Interviewer: Which surface of the target does this binder cover?

Designer: The target is bis(5'-nucleosyl)-tetraphosphatase [asymmetrical] from an unclassified Candidatus Omnitrophota bacterium. The 66-residue minibinder covers an exposed strand, the sheet beside it and a neighbouring helix. All structures here are computed, and every effect on binding comes from a calculated interface score rather than an experiment.

Interviewer: The target sequence is: MNKEFSAGAVIFKKESANIFFLIIYSSRNKIWGFPKGHLEQGETAKEAAIREIKEEVGFENLHFIDGFKEKVMYETTSKRPPFKGEKIEKYVTYFLCEIKNQDIIVDGREITDYKFLPLDKAERMIRFRNLAILLRRAYDFLQGM

The starting binder is: MELEEVLEFELRLRTKDGIKVFLVVIYRDEDTGELLADVFGDPDVSDNDMYTAAEKAKKVIDLLEQ

In silico complex, binder last:
Amino acid sequence: MNKEFSAGAVIFKKESANIFFLIIYSSRNKIWGFPKGHLEQGETAKEAAIREIKEEVGFENLHFIDGFKEKVMYETTSKRPPFKGEKIEKYVTYFLCEIKNQDIIVDGREITDYKFLPLDKAERMIRFRNLAILLRRAYDFLQGM
Amino acid sequence: MELEEVLEFELRLRTKDGIKVFLVVIYRDEDTGELLADVFGDPDVSDNDMYTAAEKAKKVIDLLEQ
């Protein structure tokens, strides 16, 4: 089975004692999730995450939280060349990133909405268990710092 | 896509760098009836460890379909 590789991040901000997670709406996939995208030739996962987050939501000053890197695999139907329409194994590396004092500028075509939500509300918006588990792991990681 | 969770289990792999733990969730796509695996590994697992875990998750799917 062919493999596709992507990278992205769980993004949060702090307001006083509260943590708010960024979730974004993909119009193509019709789901709430996290920014991510395919690795380009020669990129590390971290480089790809930085590039894709800037492209999708306009952030430039990401503060990567040391010690959080989650690797997930899931099977899906590819939506991009060269494997479009084929069942593939998708491998995604997720980092954990803090932002401060930055406006969101979604690309408006692939990503059409966003929210900053506390954990419980973000979990209710995320319908896929893999993304909900990732979010809970991110929250638990932050609480143990 | 509507997913129904069928099975969830912990996979423990002995690697050269010690025991690595993976969470495996097997879903049924309610539209197609197909079984699909999700795999979540410990922090800092290697890509090869993820490939091994994915292969083992797919073998569990094969057993479920017998």

What does the binder's helix residue Y51 touch, and how does Y51R fare?

Designer: Y51 rests against target K3, F5 and Y91. The variant is far inferior by the score to the starting design, our reference for now. It has no reliable docked position, so its contacts are unknown. Arginine probably suits this aromatic patch poorly, and it would bring a positive charge near K3.

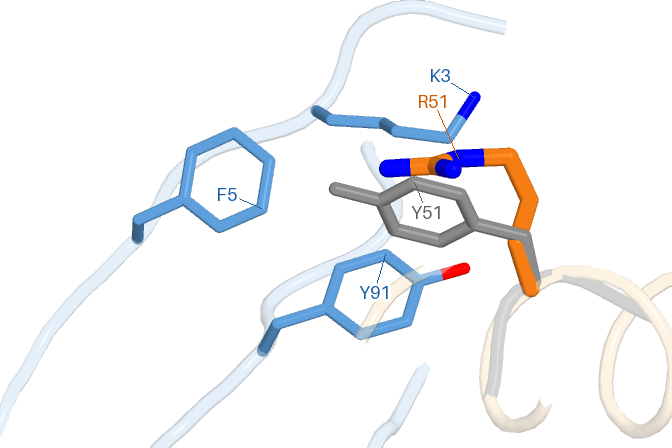
Y51R laid onto the earlier pose near target K3, F5 and Y91, with the old side chain gray, the new one orange and target residues blue. Only one of the repeated predictions is pictured each time, with dashes for its possible hydrogen bonds; a bond that most other predictions lack is treated as absent in the text.

Interviewer: What about E34P+Y51Q?

Designer: Binder E34, in the third strand, only grazes target K87, while Y51 has the same aromatic neighbours. Predicted affinity decreases sharply, and again the binder cannot be placed with confidence. Losing the ring could explain both results at position 51, but proline may also disturb the strand.

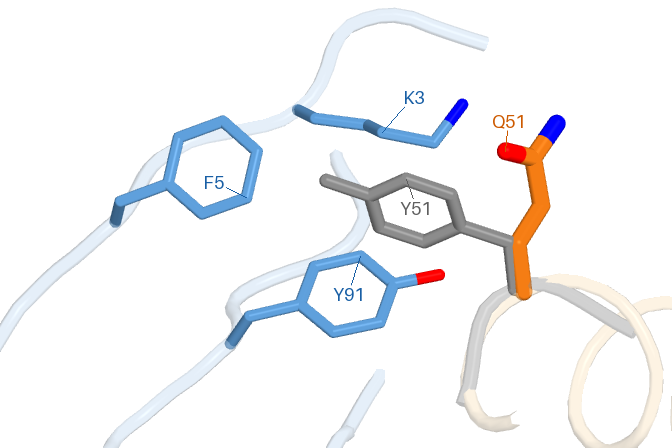
Y51Q laid onto the earlier pose, with target K3, F5 and Y91.

Interviewer: And L35I, in that same strand?

Designer: L35 has only marginal contact with target E75 and K87. The swap is expected to reduce affinity. The backbone of I35 hydrogen-bonds to K87, and binder D42 gains a salt bridge with target R137, so the contacts do not explain the decline.

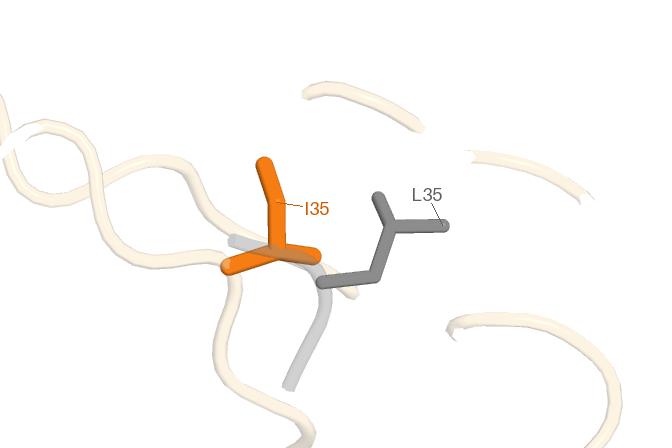
L35I, with no target residue close enough to be drawn.

Interviewer: How does P43V do?

Designer: P43 sits in the loop after that strand, brushing target K69 and E70. This variant is superior by the score and becomes the reference. V43 lies against K69 and forms a backbone hydrogen bond with it. Unlike proline, valine has a backbone NH and more freedom to turn, which may let the loop settle. That apparently outweighs the loss of binder L3's contact with target F128, E8's salt bridge with R129 and A37's backbone pairing with E75.

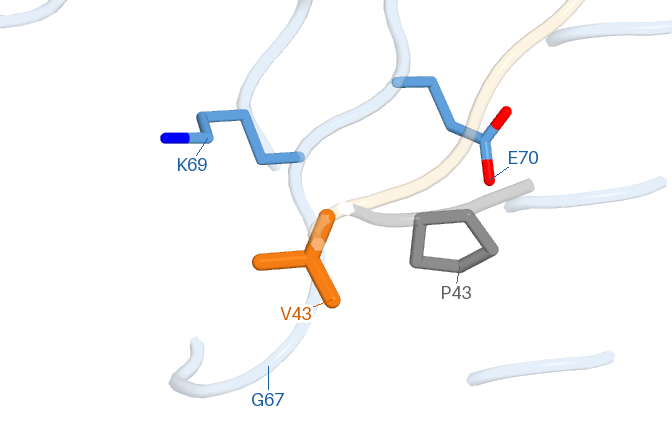
P43V beside target G67, K69 and E70.

Interviewer: With V43 in place, what does L36R do?

Designer: Binder L36, in the third strand, just reaches target E75. The swap is predicted to destabilize the complex. R36 forms no salt bridge with E75 and stays just as peripheral, although binder E8 regains R129. The cause is unclear, but a nearby opposite charge evidently does not guarantee a pair.

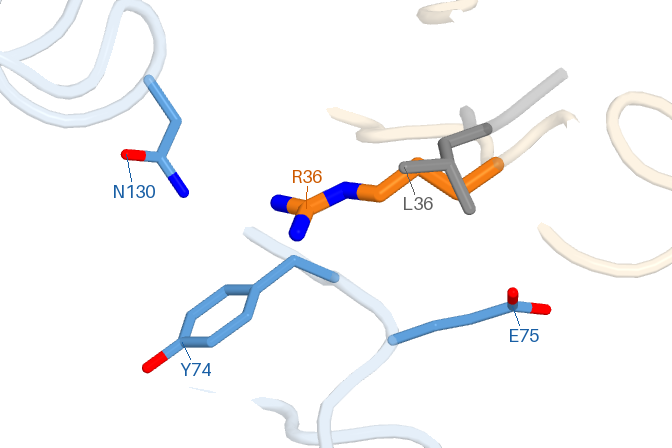
L36R with target Y74, E75 and N130.

Interviewer: What happens with V43N+V45P in the loop?

Designer: Binder V43 holds target K69, and the backbone of V45 hydrogen-bonds to K71. With both swaps, predicted affinity decreases. P45 keeps the K71 bond, but N43 loses K69 and only skims E70, while binder D42 comes close to the like-charged E70. The stiffer loop may sit less comfortably.

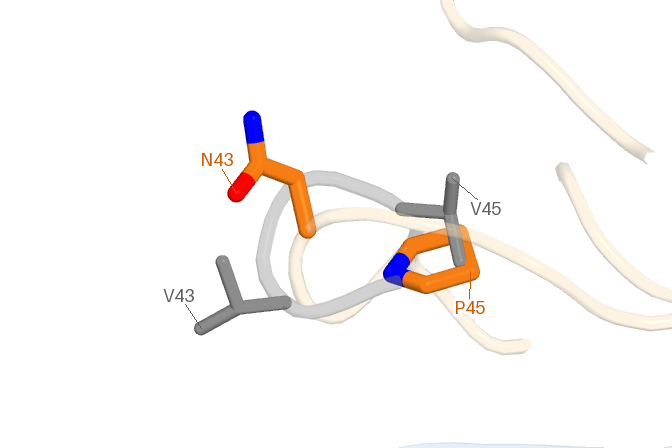
V43N+V45P, with the old binder laid onto the new pose and no target residue close enough to be drawn.

Interviewer: And V43N alone?

Designer: It replaces the same valine at target K69. The score is essentially unchanged, so V43 stays. N43 hydrogen-bonds to the backbone of target G67 and K69, apparently an even trade. This suggests that the previous decline came from P45, alone or in combination with asparagine.

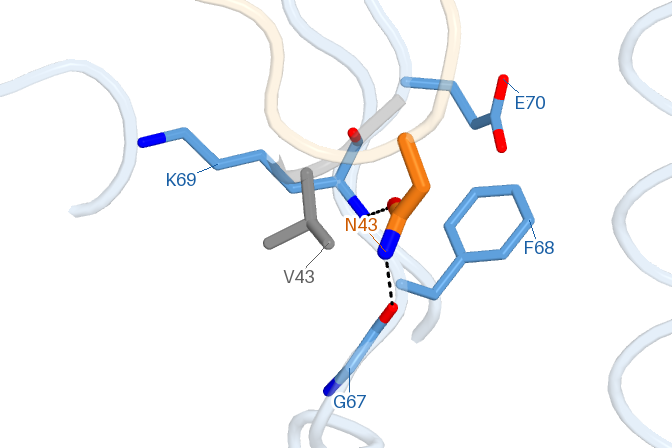
V43N with target G67, F68, K69 and E70.

Interviewer: What about V39L+M50Y?

Designer: Binder V39 pairs its backbone with target M73 and leans on that residue. M50, in the helix, nestles among K71, V72, M73 and Y91. The variant is expected to reduce affinity greatly, and no dependable bound arrangement emerges. Both side chains grow, so crowding around M73 is plausible, though neither swap can be singled out.

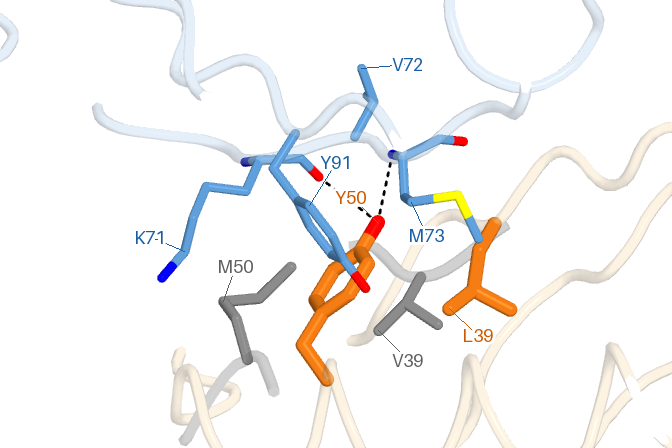
V39L+M50Y with target K71, V72, M73 and Y91.

Interviewer: How does F40I+Y51F compare?

Designer: Binder F40 reaches from the third strand to target V72, N130, I133 and R137, and Y51 still lies on K3, F5 and Y91. Predicted affinity increases, and both swaps enter the reference. I40 keeps the old partners and adds L134, while F51 retains the contacts of tyrosine. Binder L3, E8 and L23 regain target F128, R129 and I133, respectively, though V43 lets go of K69. Isoleucine may fit better between the target's strand and helix, and the hydroxyl at 51 seems dispensable, but the credit cannot be divided.

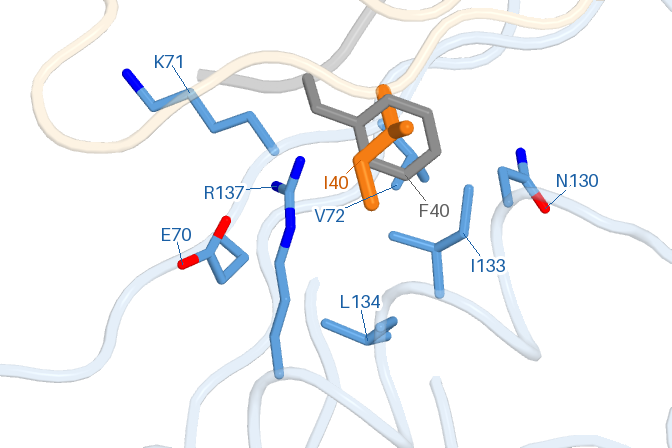
F40I with target V72, N130, I133, L134 and R137.

Interviewer: What comes of Y27F+A37R?

Designer: Binder Y27, in the second strand, touches target F128 and hydrogen-bonds to the backbone of R129. A37 sits against E75 and pairs with its backbone. The variant is far inferior by the score, and its placement is too uncertain to read contacts from. Phenylalanine lacks the bonding hydroxyl, and arginine may be too large for alanine's space; either or both could be responsible.

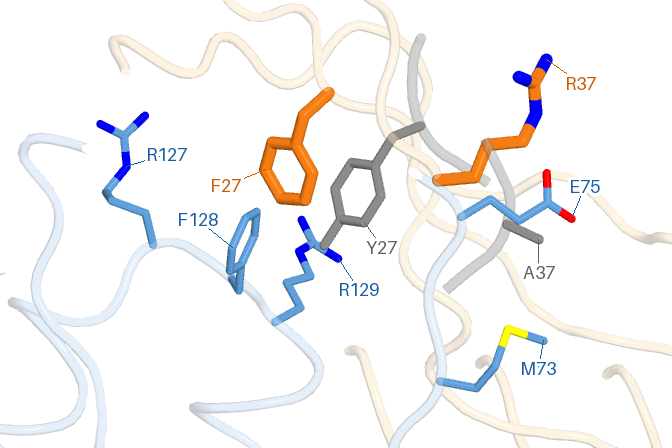
Y27F+A37R with target M73, E75, R127, F128 and R129.

Interviewer: And D38S?

Designer: D38, in the third strand, contacts target Y74 and N130 and hydrogen-bonds to the latter. The swap is predicted to stabilize the complex and is carried forward. S38 keeps the Y74 contact and the N130 bond with a smaller, neutral side chain. It probably avoids the cost of partly burying a charge.

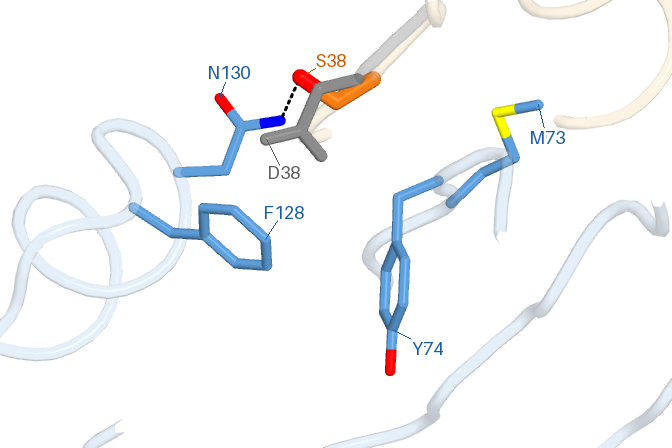
D38S with target M73, Y74, F128 and N130.

Interviewer: What does E2D do, near the binder's N-terminus?

Designer: E2 forms a salt bridge with target R127. Predicted affinity holds about level, and the reference keeps glutamate. The shorter D2 has no lasting contact with the target, so this bridge probably contributes little.

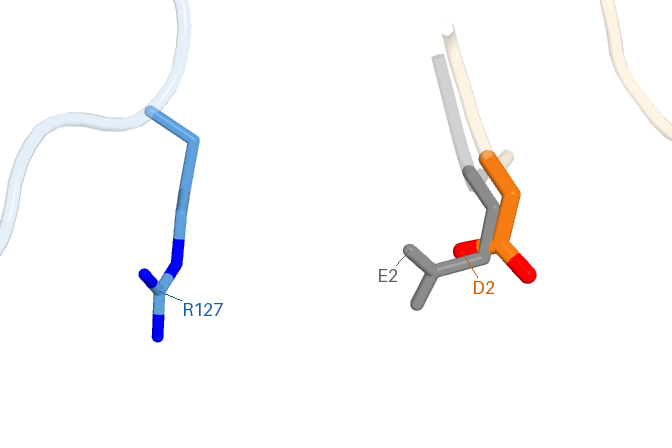
E2D beside target R127.

Interviewer: And D47Y, in the helix?

Designer: Binder D47 makes a salt bridge with target K71. The variant is comparable by the score and is not adopted. Y47 lies against F5 and K71 and hydrogen-bonds to target T93, while binder I40 loses contact with N130. The new interactions seem only to repay what is given up.

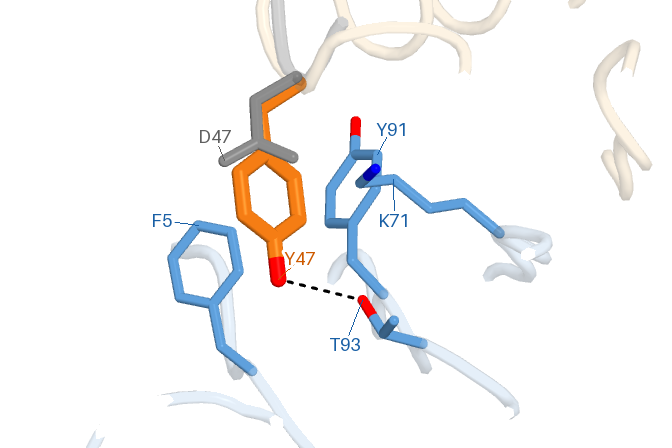
D47Y with target F5, K71, Y91 and T93.

Interviewer: Further along the helix, how does A54F fare?

Designer: Binder A54 touches target M73. The swap is expected to reduce affinity. F54 reaches M73, Y74, E75 and E89, but binder A37, V39 and F51 no longer rest against E75, M73 and K3, respectively. The ring appears to gain its contacts by displacing its neighbours.

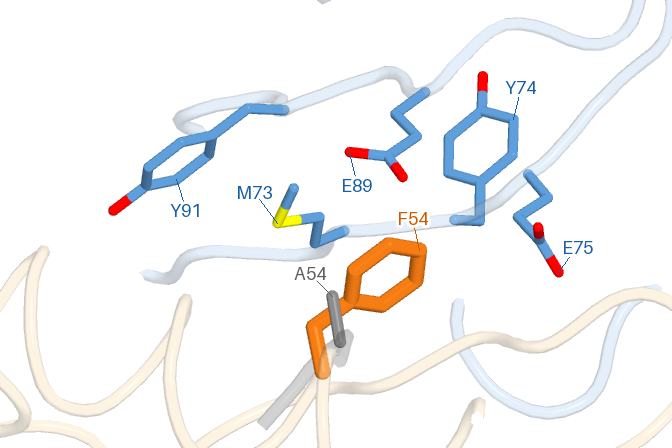
A54F with target M73, Y74, E75, E89 and Y91.

Interviewer: What does V43N do now that the reference carries S38, I40 and F51?

Designer: In this background, V43 merely brushes target E70. The swap is expected to enhance affinity, and N43 joins the reference. It hydrogen-bonds to the backbone of G67 and K69 and lies against E70, while binder E8 draws closer to R129. Earlier, asparagine replaced a valine that was holding K69. Here there is little to sacrifice, which may explain why the same swap has a different value.

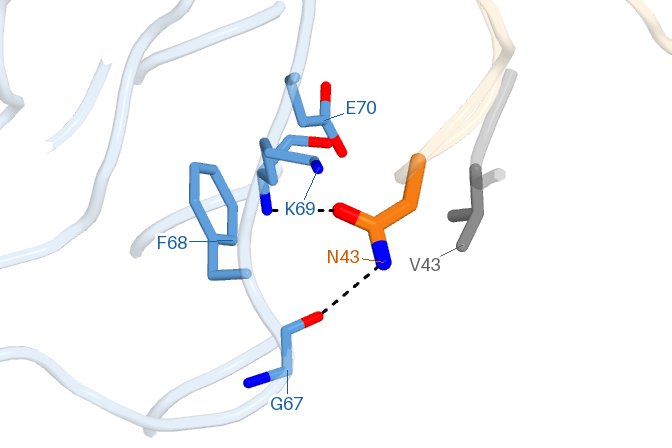
V43N in this background, with target G67, F68, K69 and E70.

Interviewer: And S38L?

Designer: Binder S38 touches target Y74 and hydrogen-bonds to N130. Predicted affinity hardly moves, so serine remains. L38 rests on N130 without the hydrogen bond. Binder E5 gains a salt bridge with R129, while E2 and L3 lose R127 and F128. Since serine and leucine do about equally well, shedding aspartate's charge may matter more than keeping the bond.

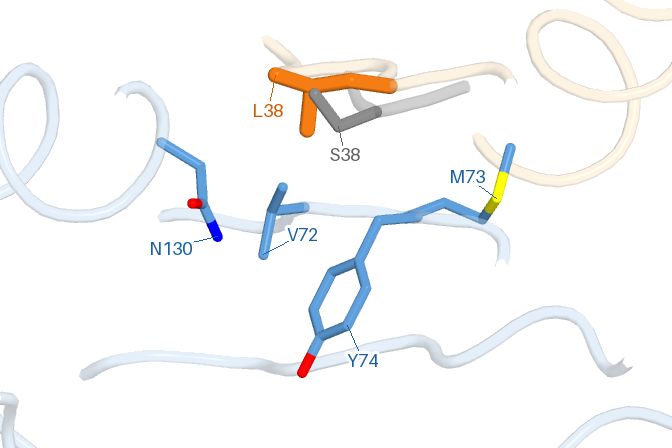
S38L with target V72, M73, Y74 and N130.

Interviewer: Which design is best overall?

Designer: The one with D38S+F40I+P43N+Y51F relative to the start. It is far superior by the score, and its interface is modelled with confidence.

Its sequence is: MELEEVLEFELRLRTKDGIKVFLVVIYRDEDTGELLASVIGDNDVSDNDMFTAAEKAKKVIDLLEQ

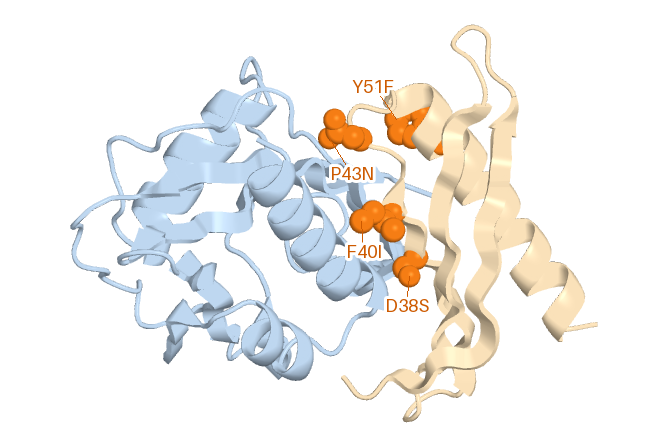
The whole final complex, with the target pale blue, the binder pale orange and side chains that differ from the start as orange spheres.

Interviewer: So what does this target want from a binder?

Designer: The predictions favor a strand that pairs with the target's exposed edge, with binder A37, V39 and G41 bonding to the backbone of E75, M73 and K71. The loop continues that grip, with D44 at target K69 and an asparagine at 43 that can bond to exposed backbone.

For side chains, they favor a neutral residue at binder position 38, a hydrophobic one such as isoleucine at 40 between target V72 and the helix, and an aromatic ring at 51 against F5 and Y91. Position 54 is best kept small. Y27, A37, V39 and M50 look worth preserving, although they change only in pairs. The salt bridges from E2 and D47 appear more negotiable.

The predictions disfavor arginine at 36 or 51, isoleucine at 35, proline at 43 and probably 45, and extra bulk around target M73, where added contacts can cost the ones already in place.